# Reshaping an antibody against a nucleotidyltransferase domain

The surface this antibody covers spans two helical stretches and the loops beside them. One stretch is rich in alanine and glycine, whose small size leaves a low, mostly nonpolar face, with charged and polar side chains around it. The target is a polymerase beta nucleotidyltransferase domain-containing protein from the Parcubacteria group, and the binder is an antibody Fv.

Target sequence: MNNAVLTVLPETQQEALKNLGVVLLYVHGSVATGSARKDSDVDIAVLFDHTPADSVEATAGIVAALHGFEKEREMDVSILNEASPLLNQTVASQGKLLYARLPDDALLFEMRAMHEYEYSRQVVRLGQELALQYKYKNTRAYD

Starting design: VH: EVKLLESGPGLVAPSESLSITCTISGFSLTYYGVSWIRQPPGKGLEWLGVIWNTGDTDFNSLFKSRLSITRDNSKSQVFLEMDSLQTDDTAMYYCAKDVGAYLIFYWGQGTSVTVSS VL: EIVMTQSPKFMSTSIGDRVNITCKATQNVYKGVTWYQQKPGQSPQALIFLASTRHTGVPARFTGSGSGTDFTLTINNVKSEDLADYFCLQSTHEGATFGSGTKLEIK

Folding the sequences together gives this model.
Amino acid sequence: MNNAVLTVLPETQQEALKNLGVVLLYVHGSVATGSARKDSDVDIAVLFDHTPADSVEATAGIVAALHGFEKEREMDVSILNEASPLLNQTVASQGKLLYARLPDDALLFEMRAMHEYEYSRQVVRLGQELALQYKYKNTRAYD
Amino acid sequence: EVKLLESGPGLVAPSESLSITCTISGFSLTYYGVSWIRQPPGKGLEWLGVIWNTGDTDFNSLFKSRLSITRDNSKSQVFLEMDSLQTDDTAMYYCAKDVGAYLIFYWGQGTSVTVSS
Amino acid sequence: EIVMTQSPKFMSTSIGDRVNITCKATQNVYKGVTWYQQKPGQSPQALIFLASTRHTGVPARFTGSGSGTDFTLTINNVKSEDLADYFCLQSTHEGATFGSGTKLEIK
């Protein structure tokens, strides 16, 4: 059986996601890239309209809303609202979008994910550069 | 803490209407739905319907023609209306938080409704 | 229309026993089954959701299994506080459908 990612969810699943407060839903990871083994989980990434108070219950709601989406694989759900900049960038750049509440939601998320990822890299680079400047300054003091 | 409390009339005459208020705390109706379930004396549970975070409603087809579910988000209240009650509508009526996709984890204590002349 | 058939309707057991309660769906519900416990005079409380995941605070002696159409709630090492009615719920198909219920009594 071809395990290609679905491009359009059934209307019943879309309505369930709407009623869960889902803004965006992606498939990512090896299933999205077509490199999945038969026993690999399906990696699902979800952005809600608010950070859920209970992530276990929110994850359960997504799995329940998507019953039948994947017949044989287990779902691994990540909540993007407070995910790392690396995960958000990975989903934004490599994920396949299955659901958006509004047409522009995906673009806005993807732009924000890119900016936040670049900012985090720049903070790391600045810290590394400041550390080198401090080391260089101390080395010159021993001449 | 999630809490739900049902308040209803107790006794209703046949052919009259039922109104039950569910007052909630510990979650927002703008993010979560509320389901209504009933249990006739000595019998099992019957799901009646739900109002979602969006305000959209779904009903059990057996009751759809007689049910209305509404809410007032500012008062944290959900309302169940049922028309044309008969004696077999006698039951304990519950409201419950739906965390999504009919995952019903948090129930009120229930309110008893007896339909009798 | 989907029907959820529970068995047995009634079971009498002893403390320490292992109890199996089954729920059969007339259609594939995948893992969309929730199990509830309702003690006398109380509202239902969720035990297991998505067929096999315990809800917060539920003792490990309660386990759920199955997918598709056949589901089982297992109670290991039954305790006196397990006196209750037990219900399954399917939530995969339009609306929600409760099973007929199982009454568990402790000798």

Binder residues are marked HC for heavy chain or LC for light chain, and unmarked residues belong to the target. Numbering runs sequentially along each chain rather than following an antibody scheme. Every structure and every effect on binding here is computed, not measured. Each step is compared with the working design, the best one up to that point.

## The light chain at the H67 loop

For HC T54S/LC Y30H, the predicted binding verdict is strongly unfavorable. In the starting design, HC T54 rests against target K18 and hydrogen bonds to N19, while LC Y30 lies over H67 and G68. Both replacements are smaller and may give up useful packing, but the variant has no reliable modelled position in which to check that.

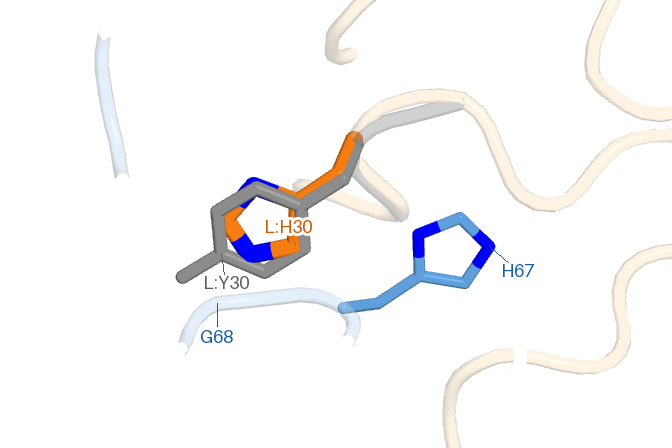
LC Y30H beside target H67 and G68, overlaid on the earlier pose, with the old side chain gray, the new one orange and the target residues blue. The close-ups each come from a single predicted structure, whose polar contacts are dashed; the description keeps to bonds found in a majority of the models.

Swap in LC G32V/LC T92H and the antibody ends up a stronger predicted binder, which becomes the working design. LC G32 offered target H67 a backbone hydrogen bond, whereas valine packs against both A64 and H67. LC H92 only grazes H67, where threonine had packed, and HC A101 eases away from A64. The valine's added nonpolar surface is a plausible source of the gain, though the substitutions are not tested separately.

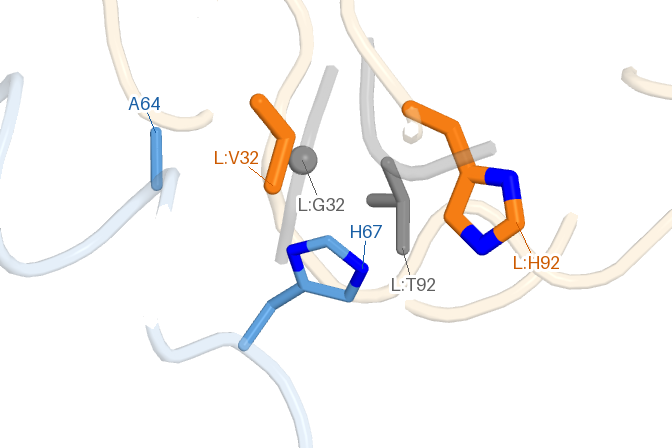
LC G32V/LC T92H with target A64 and H67.

## The helix face around A60 and A64

With HC W52Q/HC L103F/LC V32G/LC H92T, predicted affinity falls sharply. This undoes the previous step while also changing HC W52, which leans on target N19, and HC L103, which sits on A60 and A64. No dependable complex emerges. Losing the valine and putting a rigid ring against the helix could both contribute.

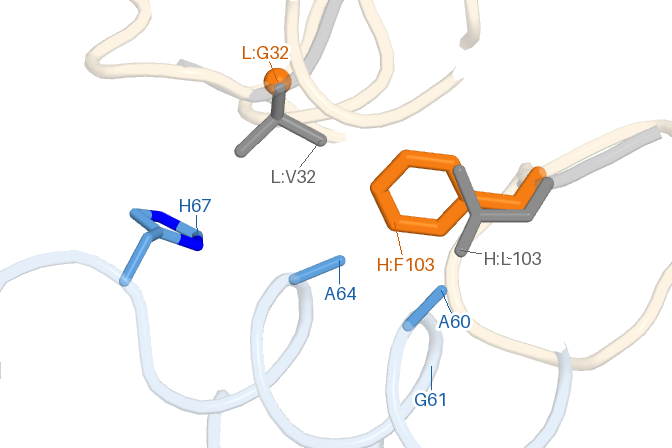
HC L103F and LC V32G near target A60, G61, A64 and H67, overlaid on the earlier pose.

Looking at HC V99R/HC L103W/LC L50M/LC H92S, the computed verdict is heavily unfavorable. In the working design, HC V99 touches target E57, the leucines together cover A60, V63 and A64, and LC H92 skims H67. Arginine might seem a natural partner for E57, but it and tryptophan need much more room than the residues they replace. Crowding remains a guess, since the variant cannot be placed with confidence.

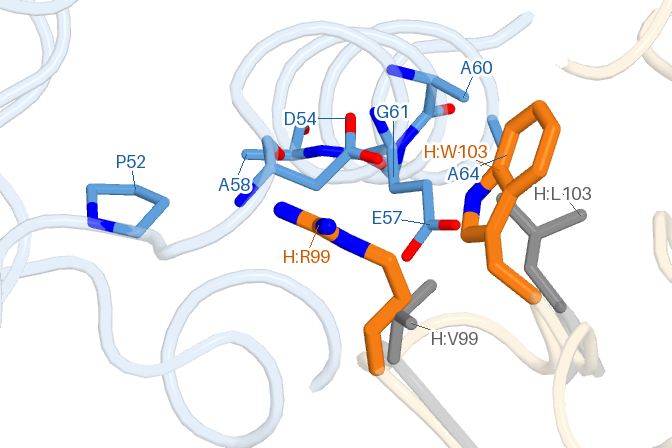
HC V99R and HC L103W near target D54, E57, A60 and A64, overlaid on the earlier pose.

## Around E57

Swap in LC H55N/LC H93Q and the result is a much weaker predicted binder. LC H55 hydrogen bonds to target E57 in the working design, and the shorter asparagine makes no lasting contact. HC Y106 also stops packing on E57. Neither residue at LC 93 steadily engages the target, so the loosened hold on E57 is the likelier explanation.

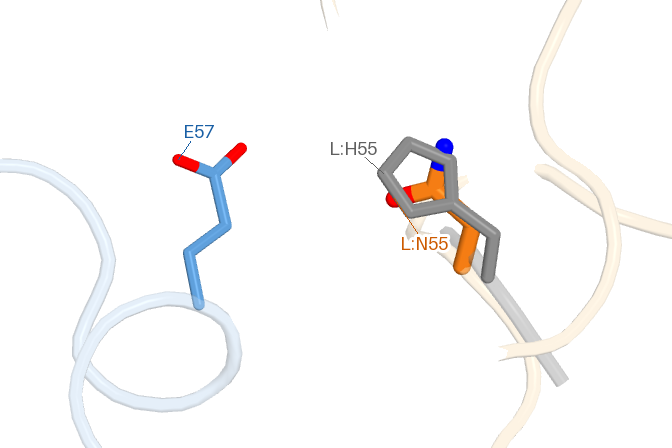
LC H55N beside target E57.

With HC Y106R/LC L50F, modelled affinity drops steeply. HC Y106 both packs on target E57 and hydrogen bonds to it, while LC L50 fits against A60, V63 and A64. Arginine could in principle pair with glutamate, and phenylalanine is still hydrophobic, yet no convincing bound arrangement appears. Shape may matter here as much as chemical class.

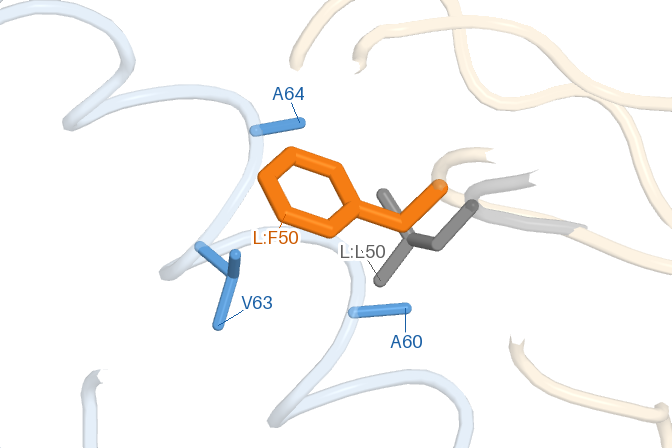
LC L50F against target A60, V63 and A64.

For HC Y31R/HC L103F/HC F105S/LC H93I, the predicted verdict is very unfavorable. The step replaces HC Y31 on target D49 and H50, HC L103 on the helix alanines, and HC F105 on E57. LC H93 has no regular partner to lose. The variant's placement is uncertain, so nothing shows whether the new arginine could reach the acidic D49.

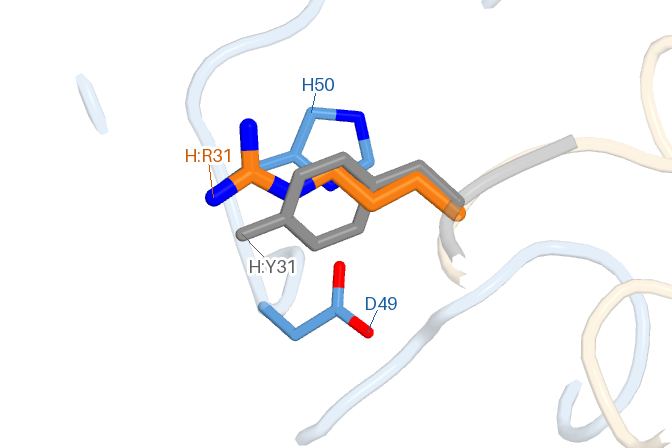
HC Y31R beside target D49 and H50.

Bring in HC L103Y/HC F105W and the antibody is expected to bind far more weakly. Both substitutions enlarge side chains that already touch the target, at A60 and A64 for the leucine and E57 for the phenylalanine. The new contacts cannot be trusted, but one reasonable reading is that this part of the third heavy-chain loop has little spare room.

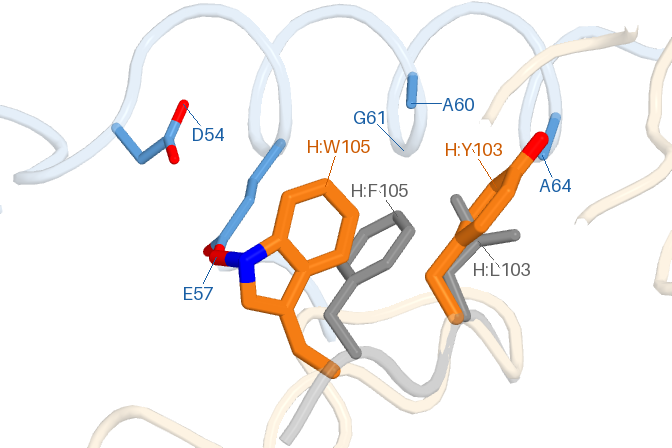
HC L103Y/HC F105W with target D54, E57, A60, G61 and A64.

With HC A101S/HC Y106F, computed affinity falls a long way. HC A101 only brushed the target, and serine now packs on A64 and hydrogen bonds to the G61 backbone. Phenylalanine, however, lacks the tyrosine hydroxyl that bonded to E57 and hardly reaches that residue. LC H55 loses its bond to E57 too, although HC K97 gains a salt bridge there. The new contacts may fail to repay the lost hydrogen bonds, or a polar serine may suit its nonpolar surroundings poorly.

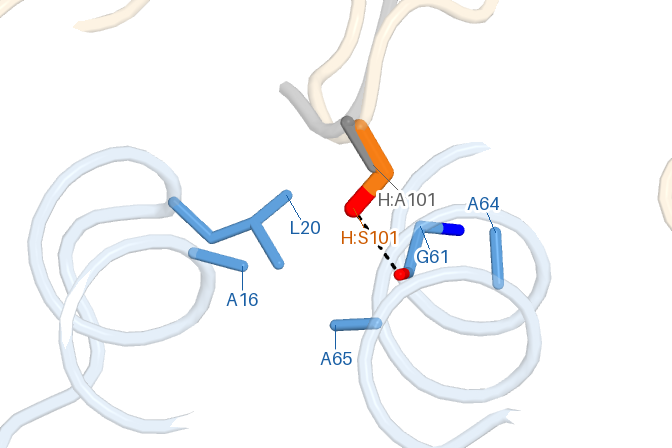
HC A101S among target A16, L20, G61, A64 and A65.

Looking at HC F105D/LC H92N, the predicted verdict is unfavorable. HC D105 still packs on target E57, but it puts one negative charge beside another, and HC Y106 loses both its packing and its hydrogen bond there. LC N92 grazes H67 much as histidine did. Elsewhere, HC K97 pairs with E57, HC A101 meets A64 and LC H93 meets T12. Repulsion and the lost tyrosine contacts probably outweigh those additions.

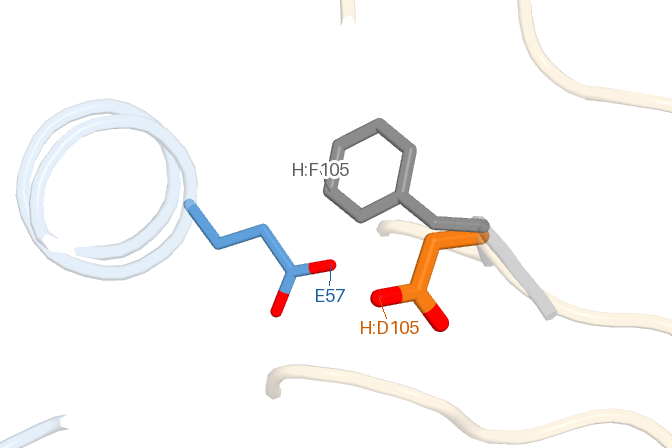
HC F105D beside target E57.

## The H50 loop and the space between the helices

Swap in HC Y32W/LC Y30L and the design becomes a much weaker predicted binder. HC Y32 makes only glancing contact with target P52 and A53, whereas LC Y30 covers H67 and G68. One site gains bulk and the other loses a flat ring. Without a well-defined complex, their effects cannot be separated.

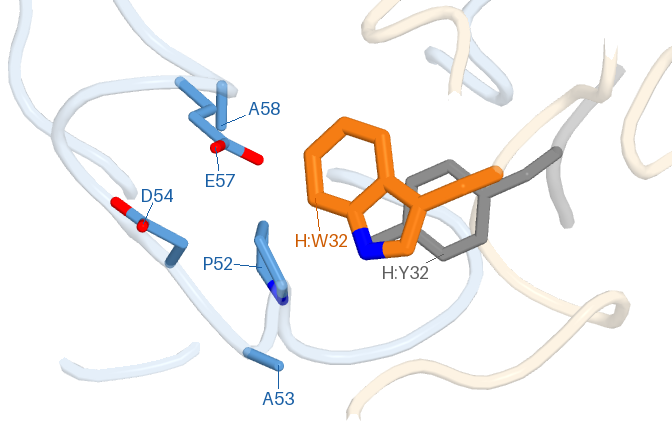
HC Y32W near target P52, A53, D54, E57 and A58.

With HC Y31V/HC Y32R/HC G100N/HC A101Y, expected affinity drops sharply. The tyrosines facing the target's D49 to A53 stretch are removed, and small residues near L20 grow considerably. The variant finds no settled position. HC G100 and HC A101 touch the target only lightly, but that need not mean there is room for asparagine and tyrosine.

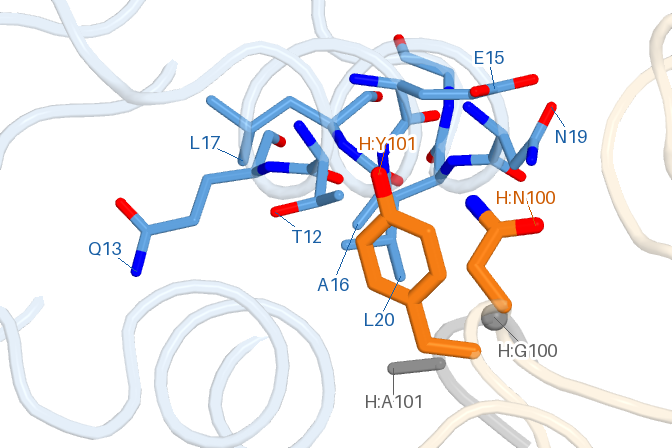
HC A101Y and HC G100N near target A16, N19, L20 and their neighbours, overlaid on the earlier pose.

For HC Y31S/HC W52Q/HC L103F/LC V32G, the modelled verdict is strongly unfavorable. The step removes rings that cover target D49, H50 and N19, and again combines a larger HC 103 with the loss of LC V32, both of which contact A64. The resulting arrangement is too uncertain to identify the costliest change.

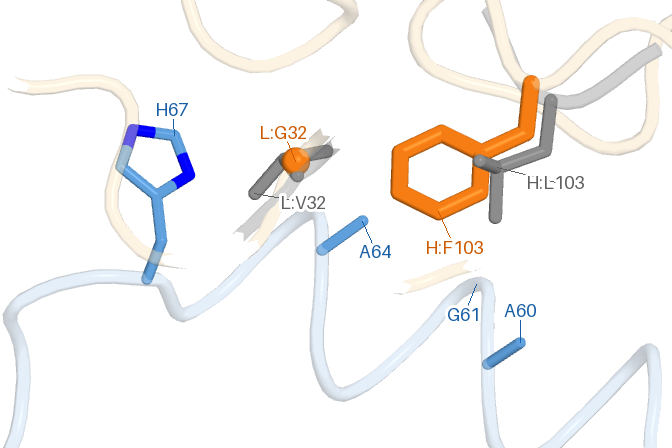
HC L103F and LC V32G by target A60, G61, A64 and H67, overlaid on the earlier pose.

Put in HC Y31W/LC L50G and the antibody ends up a far weaker binder in the prediction. Tryptophan enlarges the ring lying on target D49 and H50, while glycine deletes the side chain covering A60, V63 and A64. A gap over that nonpolar patch would be costly, though no reliable structure confirms one.

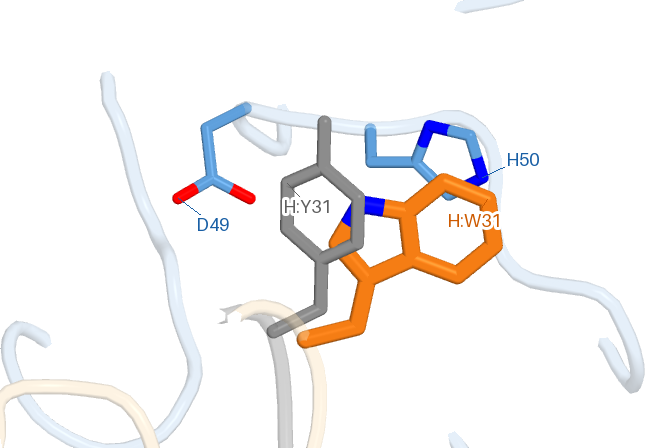
HC Y31W beside target D49 and H50, overlaid on the earlier pose.

With HC Y31L/HC N53H/LC Y30Q/LC L50Q, predicted affinity falls steeply. The original residues span the site, touching target D49 and H50, N19, the H67 loop and the alanine-rich face, respectively. The variant's contacts are unresolved, but polar glutamines are plausibly poor substitutes for the light chain's aromatic and aliphatic packing.

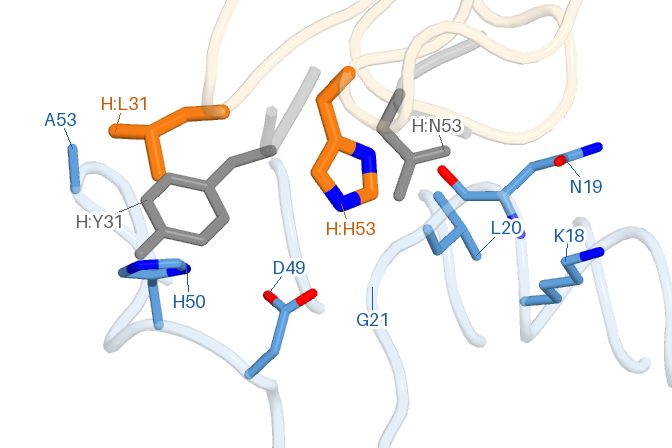
HC N53H and HC Y31L near target K18, N19, D49 and H50.

Looking at HC Y31H/HC A101V, the computed verdict is favorable, and both substitutions join the working design. Where alanine merely brushed the surface, HC V101 packs on target A16, L20, G61 and A65, bridging the helices. HC H31 keeps the contact with H50 but gives up D49. HC Y32 now packs on H50, and HC N53 gains a hydrogen bond to the N19 backbone.

Set beside the serine and tyrosine variants, this suggests that HC 101 faces a small hydrophobic hollow. That remains an inference, because each arrives with other substitutions.

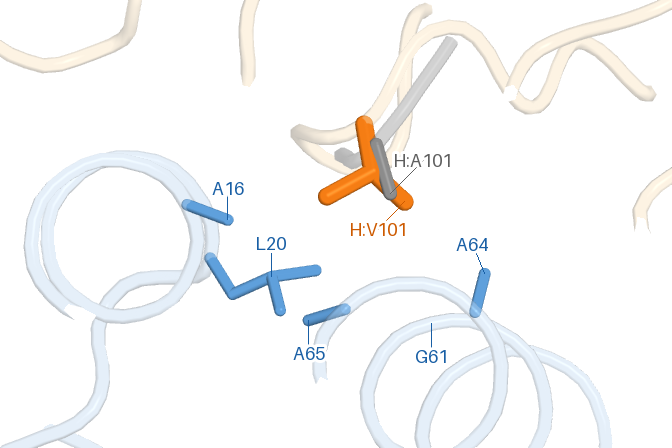
HC A101V among target A16, L20, G61, A64 and A65.

Swap in HC Y32H/HC W52Q/HC N53R/HC Y106H and the result is a stronger predicted binder, so all are kept. HC R53 trades asparagine's hydrogen bonds to the target's K18 and N19 backbone for a salt bridge with D49, and packs on N19 and G21 despite the positive R101 nearby. HC Q52 stays on N19. HC H106 loses tyrosine's packing but preserves the hydrogen bond to E57, where HC K97 adds a salt bridge.

There are costs. HC H32 scarcely touches H50, which tyrosine had packed against and bonded to. Target K18 loses its contact with HC T54 and its salt bridge with HC D56, and HC V101 no longer packs on A65. The new charge pairs may outweigh these losses. HC W52Q also appears in earlier, much poorer variants, a reminder that a group's outcome says little about any one member.

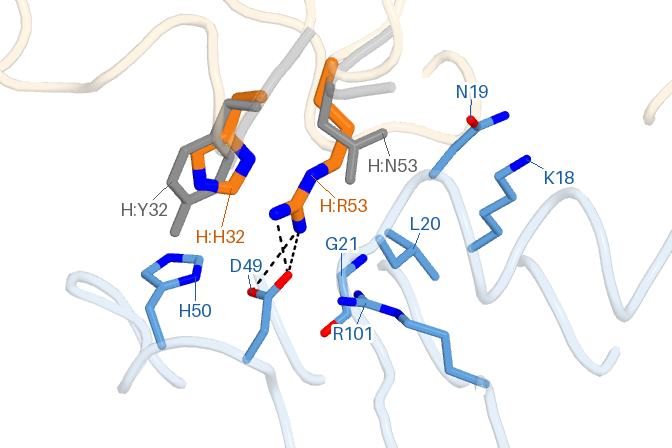
HC N53R and HC Y32H near target N19, G21, D49, H50 and R101.

## The whole interface

This last design is the best overall, with a confidently modelled interface and far better predicted binding than the start. It carries HC Y31H/Y32H/W52Q/N53R/A101V/Y106H and LC G32V/T92H.

Final design: VH: EVKLLESGPGLVAPSESLSITCTISGFSLTHHGVSWIRQPPGKGLEWLGVIQRTGDTDFNSLFKSRLSITRDNSKSQVFLEMDSLQTDDTAMYYCAKDVGVYLIFHWGQGTSVTVSS VL: EIVMTQSPKFMSTSIGDRVNITCKATQNVYKVVTWYQQKPGQSPQALIFLASTRHTGVPARFTGSGSGTDFTLTINNVKSEDLADYFCLQSHHEGATFGSGTKLEIK

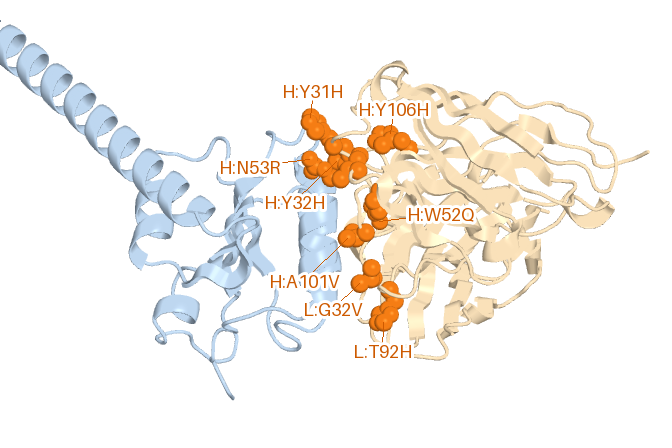
The final complex, with the target pale blue, the binder pale orange and side chains that differ from the start as orange spheres.

The predictions favor a core of medium-sized aliphatic side chains: HC V101 between the helices, and HC L103, LC L50 and LC V32 around target A64. Aromatic packing flanks this core, with LC F49 on V56 and A60 and LC Y30 on H67 and G68. At target E57, they favor a hydrogen-bonding ring at HC 106, supported by HC F105 and the positive HC K97. At the rim, HC H31 meets H50 and HC Q52 meets N19, while HC R53 and LC K31 supply positive partners for D49 and E74.

They disfavor designs with aromatic bulk at HC 101 or HC 103, replacements for LC L50 or LC Y30, a negative charge beside E57, or no hydrogen bond from HC 106. Since every step combines substitutions, these are patterns rather than isolated effects. Together they point to snug nonpolar packing on the helices, with well-matched polar partners around the edge.